Substitutions in a minibinder against the Listeria protein Lin1768

The target was the Lin1768 protein from Listeria: MKNSIDYIKTVQNVKRFFEEFQYLVFLLGPRNKIQLNSEGIVEKKLITDDSSDITAIGKLVQLYTEILNTMKPLHRFILIKCYIDKQKDIATMMELPYEIAQFKRIKKQAVLSLAEELEIIVEKN

The starting design was a 66-residue minibinder: QDNEFFLKTLVVGLKHAKERMDPDHARRIQELINATQEILRTKTAEEISDADVARIMRFFKDVMPN

Modelled complex:
Amino acid sequence: MKNSIDYIKTVQNVKRFFEEFQYLVFLLGPRNKIQLNSEGIVEKKLITDDSSDITAIGKLVQLYTEILNTMKPLHRFILIKCYIDKQKDIATMMELPYEIAQFKRIKKQAVLSLAEELEIIVEKN
Amino acid sequence: QDNEFFLKTLVVGLKHAKERMDPDHARRIQELINATQEILRTKTAEEISDADVARIMRFFKDVMPN
Repeated sequence: MKNSIDYIKTVQNVKRFFEEFQYLVFLLGPRNKIQLNSEGIVEKKLITDDSSDITAIGKLVQLYTEILNTMKPLHRFILIKCYIDKQKDIATMMELPYEIAQFKRIKKQAVLSLAEELEIIVEKN
Repeated sequence: QDNEFFLKTLVVGLKHAKERMDPDHARRIQELINATQEILRTKTAEEISDADVARIMRFFKDVMPN
């Protein structure tokens, strides 16, 4: 089945996922942030209160963290910088050994890889 | 918040967790997947209430270890 992907709407779904994920992390404790450690892995250690109400949120945050940590490191890096850190594309590109055309291709691949994993790709009809 | 989107992404997360669990936990996770998917199949996005999400999250809390 050949369908063109609605990339704009798919990016909107990826942004929505990161907004939800950030909110869940915030609910565990306002000092928590989604960030990469020195190995480029989403940090798993979070500061939590020991409330039973937070336990379900913590388990869900762990599931989403594991999904991100199964991605290619380059894809994860670009997505975290662009959609969590809200870093401009040009600034993110400057941390990498790619020119703008290649960076845009890799960013698109990263978005589509996560969207496929989360089953949130939007197809044009 | 968008309850339909939350439940859809929850199902994906649960499928990932199920693959890493022993058969007893995987069965319980599958029951939760089924319950969540039934809500998604039988209700429109606007009909999915905060109470539906709360019920699913209570089930999630009971099913998921740690």

All structures and effects on binding were computed rather than measured, and these predictions may be mistaken.

Relative to the starting design, R20K/K61E was predicted to bind better. In helix 1 of the binder, R20 had only grazed target T70, whereas K20 formed a salt bridge with target E66. In helix 3, E61 kept the packing on target A56 and the backbone hydrogen bond to target K59. Binder A17 gained packing on target L63, while binder H16 lost contact with target E117. Neither substitution was tested alone, and both were carried forward in the running best.

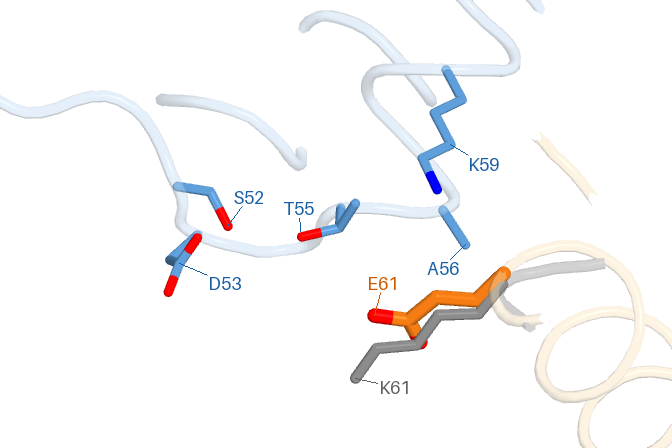
K61E is shown with the old side chain in gray, the new one in orange, and target residues including T55, A56 and K59 in blue. Throughout, dashed lines are the polar contacts of just the one model drawn; some don't hold up in repeat predictions, and the text doesn't count them.

The P65V mutant gained predicted affinity. The proline at the end of helix 3 had lain at the edge of target K59, and the valine packed against target T55. Binder H16 regained its contacts with target E117, although the backbone hydrogen bonds from binder E61 and M64 to target K59 were lost. A small branched side chain may have fitted against the threonine better than the constrained proline ring could. This mutant became the running best.

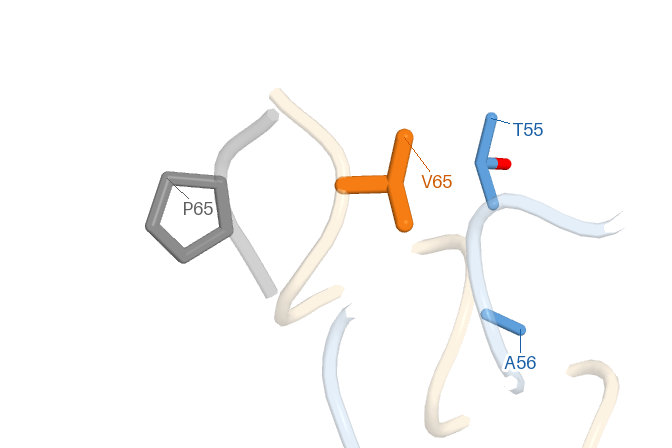
P65V is shown beside target T55 and A56, with the old binder laid onto the new pose.

The K20N mutant's computed affinity for the target was roughly maintained. The shorter, neutral asparagine gave up the salt bridge to target E66 and found no lasting contact in its place. This suggested that the bridge contributed little, as is common for charge pairs exposed to water. The running best kept K20.

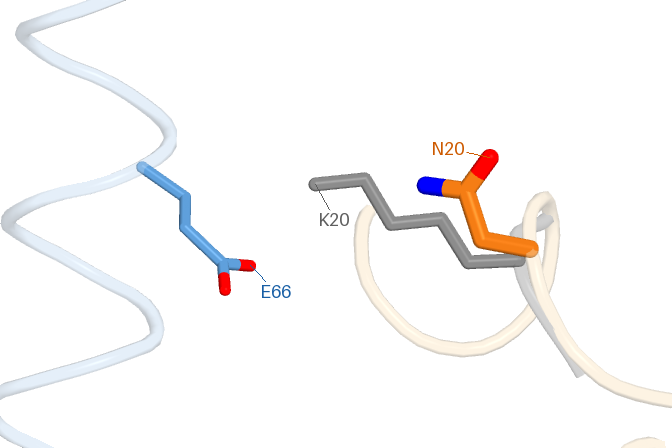
K20N is shown with target E66.

Compared with the running best, L10Y was predicted to bind far worse. Like the leucine, the tyrosine in helix 1 packed on target L60 and made a backbone hydrogen bond to target Y64. Elsewhere, binder F6 and M57 gained packing, but binder F60 and M64 came away from target L63. The larger ring may have disturbed the way the two helices sat together on the target. L10 was retained.

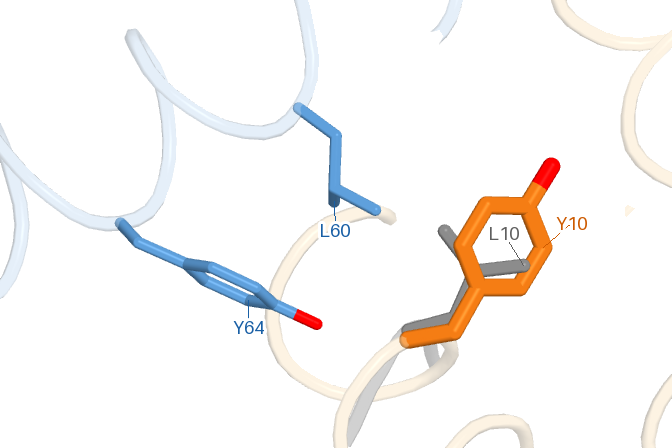
L10Y is shown with target L60 and Y64.

The M57Y/V65Y mutant lost much of its predicted affinity. Both tyrosines in helix 3 added packing and hydrogen bonds to the target backbone, Y57 around target A56 and I57, and Y65 along target I54, T55 and A56. Binder F60 and M64, however, again lost their packing on target L63. That hydrophobic contact may have mattered more than the new ones, though the effects of the two substitutions could not be separated. Neither was kept.

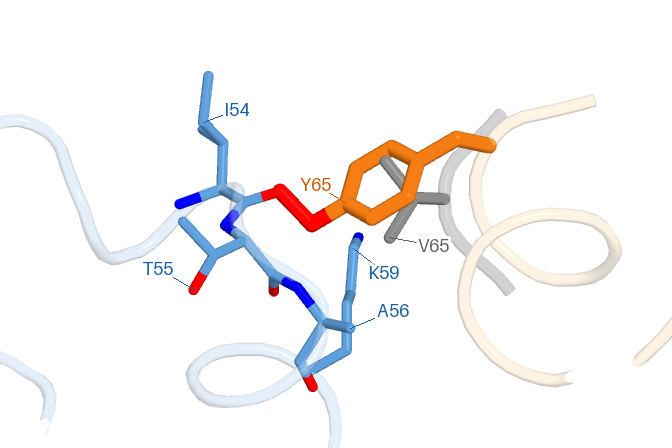
V65Y is shown with target I54, T55, A56 and K59.

The F6L/A17G mutant's modelled affinity decreased. In helix 1, F6 had rested on target E20 and L60, and A17 on target L63. The leucine only brushed target E20 and Y64, and the glycine scarcely reached target L63. Both substitutions removed nonpolar surface, and glycine also tends to destabilize a helix, so either could have contributed. The running best was unchanged.

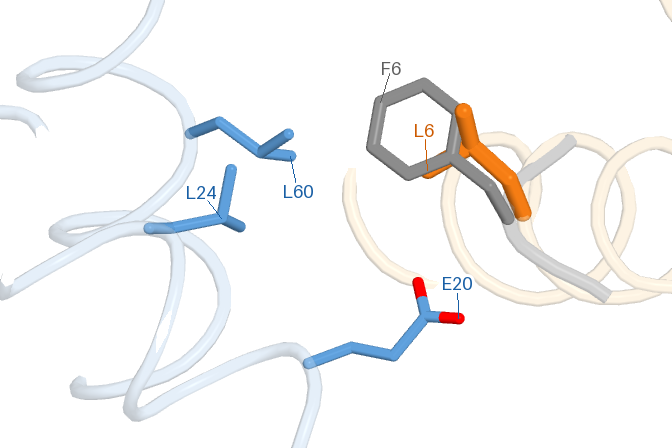
F6L is shown with target E20, L24 and L60.

Against the running best, F6M was expected to bind worse. The methionine made only glancing contact with target E20, L60 and Y64. Binder T9 also lost its hydrogen bond to target E20, and binder L10 its packing on target L60. This single substitution suggested that a flexible hydrophobic chain could not replace the broad, rigid face of the phenyl ring, and F6 was kept.

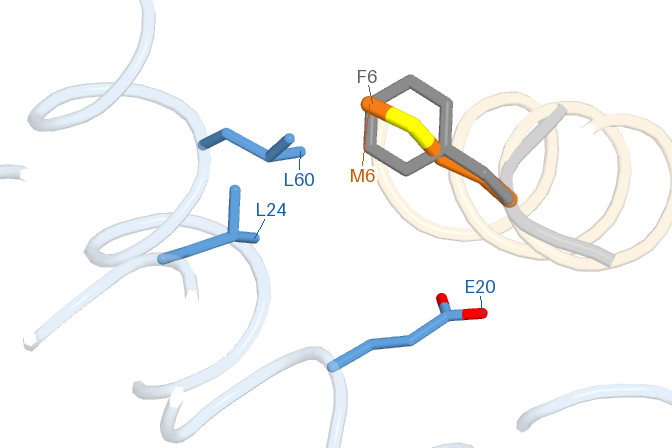
F6M is shown with target E20, L24 and L60.

The T9F mutant kept about the same predicted affinity. In helix 1, the threonine's hydrogen bond to target E20 gave way to packing of the ring against target F17, L63, Y64, I67 and L118. Meanwhile, binder F6 lost its packing on target E20, and binder L10 its contacts with target L60 and Y64. The gains and losses may have cancelled, and the running best retained T9.

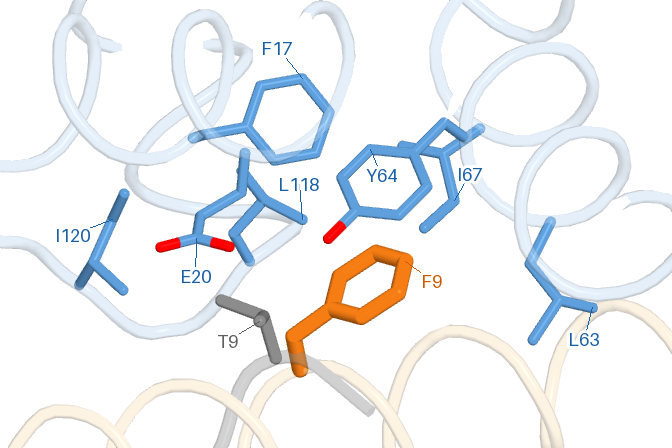
T9F is shown among target residues including F17, E20, L63, Y64, I67 and L118.

The G13Y/M57R mutant's predicted affinity fell sharply. Binder G13 in helix 1 had lain just within reach of target L63, Y64 and I67, and binder M57 in helix 3 had skimmed target A56, I57 and L60. The mutant could not be placed reliably on the target, so its contacts offered no explanation. Crowding by the tyrosine and an arginine charge beside nonpolar residues were both plausible causes. Neither substitution was carried forward.

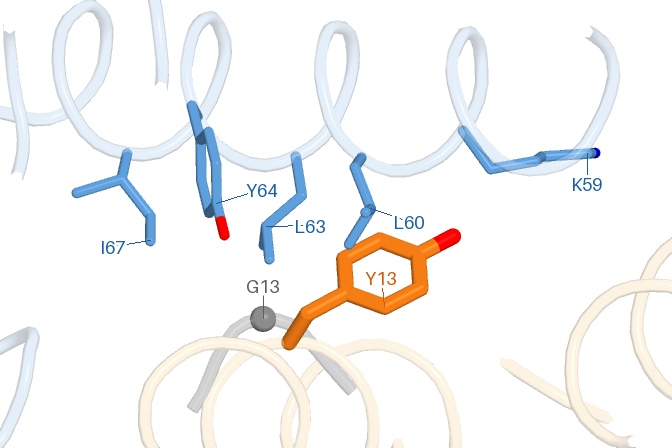
G13Y is shown with target K59, L60, L63, Y64 and I67.

Relative to the running best, L10H/V12Q was predicted to bind much more weakly. In helix 1, L10 had packed against target L60, and V12 against target L118 and E119. No dependable bound arrangement emerged for the mutant. Making both side chains polar probably eroded the hydrophobic face of the helix, although the share due to each was unknown. The pair was not kept.

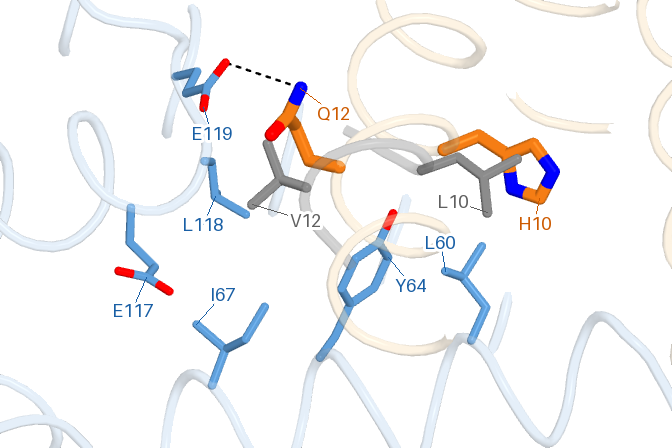
L10H and V12Q are shown with target residues including L60, Y64, L118 and E119.

The T9W mutant suffered a large loss of computed affinity. In place of the threonine's hydrogen bond to target E20, the tryptophan packed on target L60, L63, Y64 and I67 and hydrogen-bonded to that tyrosine. Binder F6 and L10 lost the same contacts as in T9F. Unlike phenylalanine, however, tryptophan did not pack on target F17 or L118, so its shape may have compensated less well for those losses. T9 stayed in place.

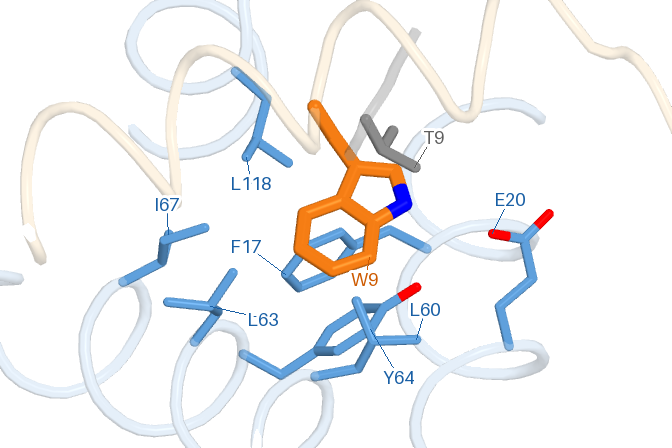
T9W is shown among target F17, E20, L60, L63, Y64, I67 and L118.

The M57L mutant's predicted affinity decreased. The methionine had made light contact with target A56, I57 and L60, whereas the leucine had no persistent partner on the target. Binder L10 and A17 also lost their packing on target L60 and L63, respectively. The longer, unbranched methionine may have supported the neighboring interface despite its own marginal contacts, and it was retained.

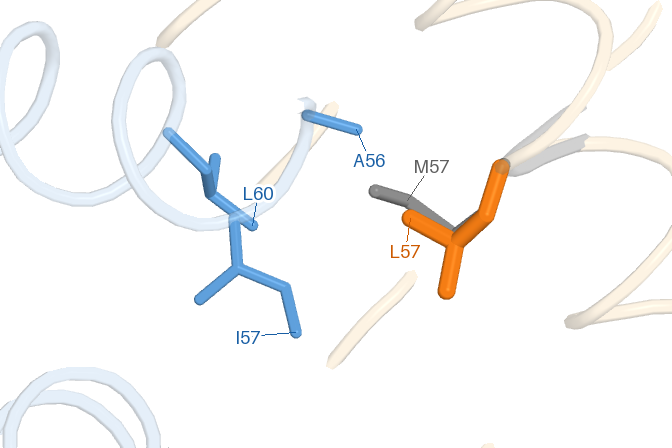
M57L is shown with target A56, I57 and L60.

Compared with the running best, F5I/H16L was predicted to bind better. Near the start of helix 1, I5 packed against target N13, R16, F17 and I120, as F5 had. Farther along, H16 had packed on target I67 and E117 and hydrogen-bonded to the latter, while L16 lay against target E66, I67 and T70. Binder K8 gained a hydrogen bond to the backbone of target E119 and packing on target I120. Binder T9 exchanged its hydrogen bond to target E20 for packing on target F17, and binder L10 lost its contacts with target L60 and Y64. Leucine may have suited the nonpolar surface around target I67, but neither substitution could be credited alone. The double mutant became the running best.

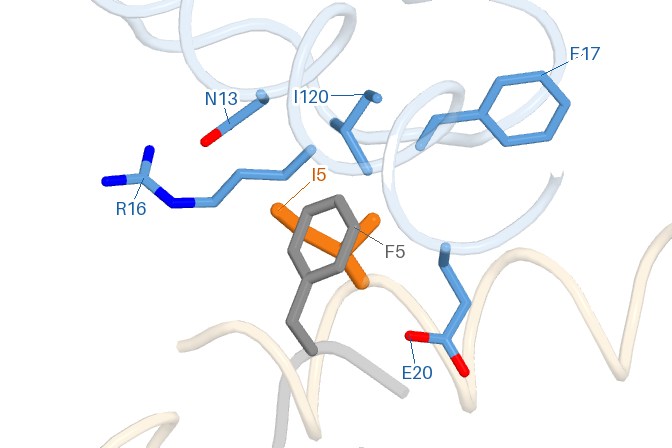
F5I is shown with target N13, R16, F17, E20 and I120.

The A17L/F60M mutant lost a great deal of modelled affinity. Binder F60 in helix 3 had covered target A56, K59, L60 and L63. In the mutant, L17 reached from helix 1 onto target K59, L60 and L63, while M60 sat against target A56 and I57. The binder shifted, losing the salt bridge from its D2 to target R16 and the packing of its I5 on target N13 and I120. Filling this patch from the other helix may have pulled the binder's N-terminal end out of place. Neither substitution was kept.

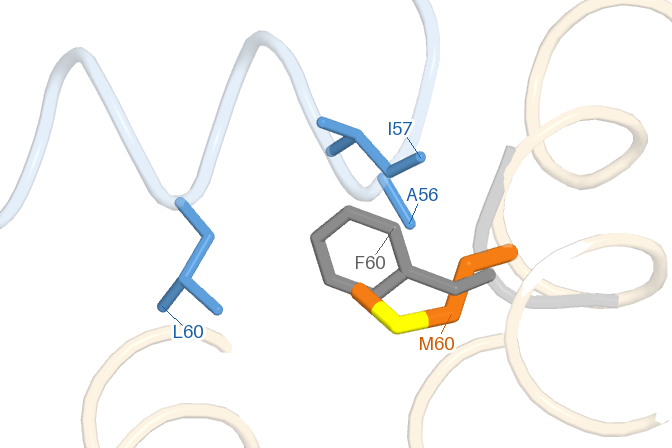
F60M is shown with target A56, I57 and L60, with the old binder laid onto the new pose.

The T9L mutant's expected affinity dropped steeply. In the running best, T9 packed on target F17, Y64 and L118, and the leucine kept only the first two. Binder I5, F6 and K8 also lost packing on target R16, E20 and I120, respectively. Because the larger phenylalanine had been tolerated, albeit in an earlier design, shape seemed a likelier cause than size alone. T9 was again retained.

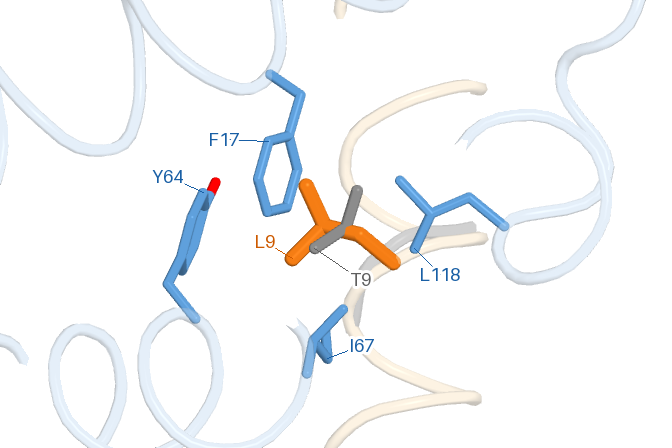
T9L is shown with target F17, Y64, I67 and L118.

Relative to the running best, F6D was predicted to bind far worse. The phenylalanine had packed on target E20 and L60, and the mutant's position on the target was too uncertain to assign contacts. Aspartate removed the ring and would have brought a negative charge close to target E20, which may explain a heavier penalty than that seen with methionine. The running best kept F6.

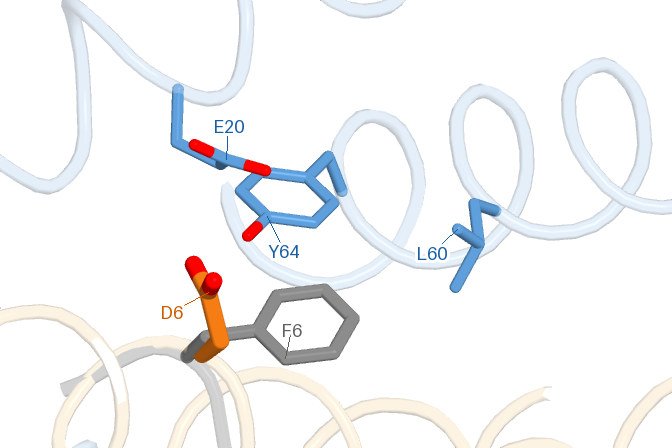
F6D is shown with target E20, L60 and Y64, with the mutant laid onto the earlier design's pose.

The G13M/F60D mutant lost much of its computed affinity. The binder adopted a different pose, in which M13 packed on target F17, F21, L60 and Y64, whereas the glycine had only skirted target L63 and I67. Binder D60 left the patch that F60 had covered, touching target T55 and hydrogen-bonding to the backbone of target A56. Either added bulk at position 13 or a charge in place of the ring at position 60 could have displaced the binder. The pair was not carried forward.

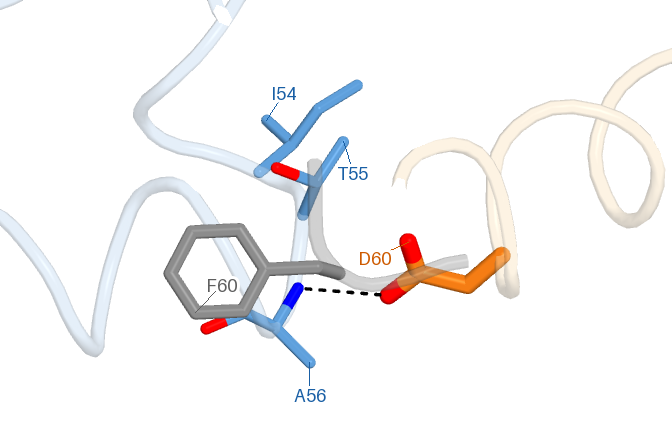
F60D is shown with target I54, T55 and A56, with the old binder laid onto the new pose.

The I5L/L14F mutant's predicted affinity decreased greatly. In helix 1, L5 still packed on target N13, R16 and I120 but no longer on target F17, and F14 lost the contact that L14 had made with target L63. Binder K8 came away from target E119 and I120, and binder L10 replaced binder F6 against target L60. Poorer coverage of target F17 and L63 was a plausible cause, although neither substitution was isolated. The running best was unchanged.

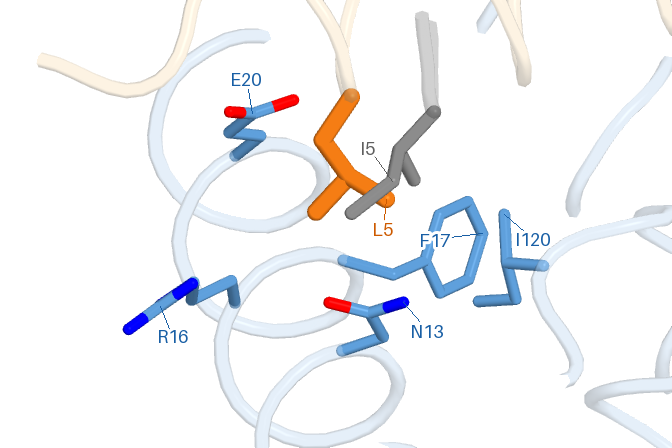
I5L is shown with target N13, R16, F17, E20 and I120.

The best design overall carried F5I/H16L/R20K/K61E/P65V, had a confidently modelled interface, and was predicted to bind far better than the starting design. Its sequence was: QDNEIFLKTLVVGLKLAKEKMDPDHARRIQELINATQEILRTKTAEEISDADVARIMRFFEDVMVN

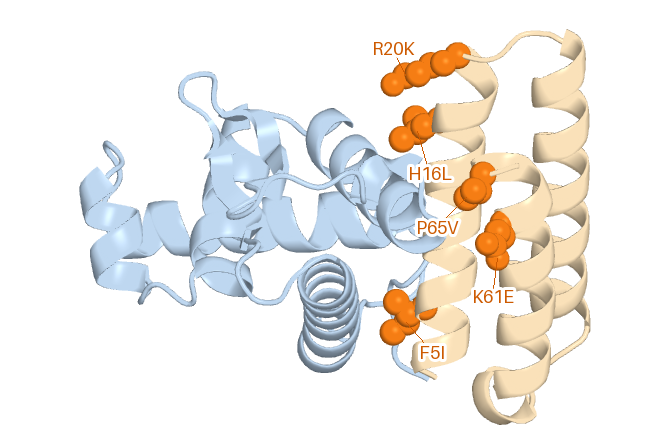
The whole final complex is shown with the target in pale blue, the binder in pale orange, and the side chains that differ from the start as orange spheres.

Taken together, the predictions favored a binder that covered the target's hydrophobic F17, L60, L63, Y64, I67 and L118 with closely fitting side chains from two helices. On binder helix 1, they favored phenylalanine at position 6 against target E20 and L60, and threonine at position 9, where phenylalanine was tolerated but leucine and tryptophan were not. Isoleucine at position 5 and leucine at position 16 were favored as a pair, and leucine was preferred to tyrosine at position 10. On binder helix 3, they favored methionine at position 57 and valine at position 65. Keeping the binder's nonpolar V12, L14 and F60 and its small G13 and A17 was also supported, though only by double mutants. At the edges, binder D2 and K20 formed salt bridges with target R16 and E66, but the first was never substituted and the second appeared dispensable.

The predictions disfavored a negative charge at binder position 6 and, with the same caution about paired substitutions, polar residues at positions 10 and 12, charges at 57 and 60, and bulk at 13 and 17. Larger side chains often added contacts while predicted binding fell, so a new contact was best judged alongside what the rest of the binder gave up, particularly around target L60 and L63.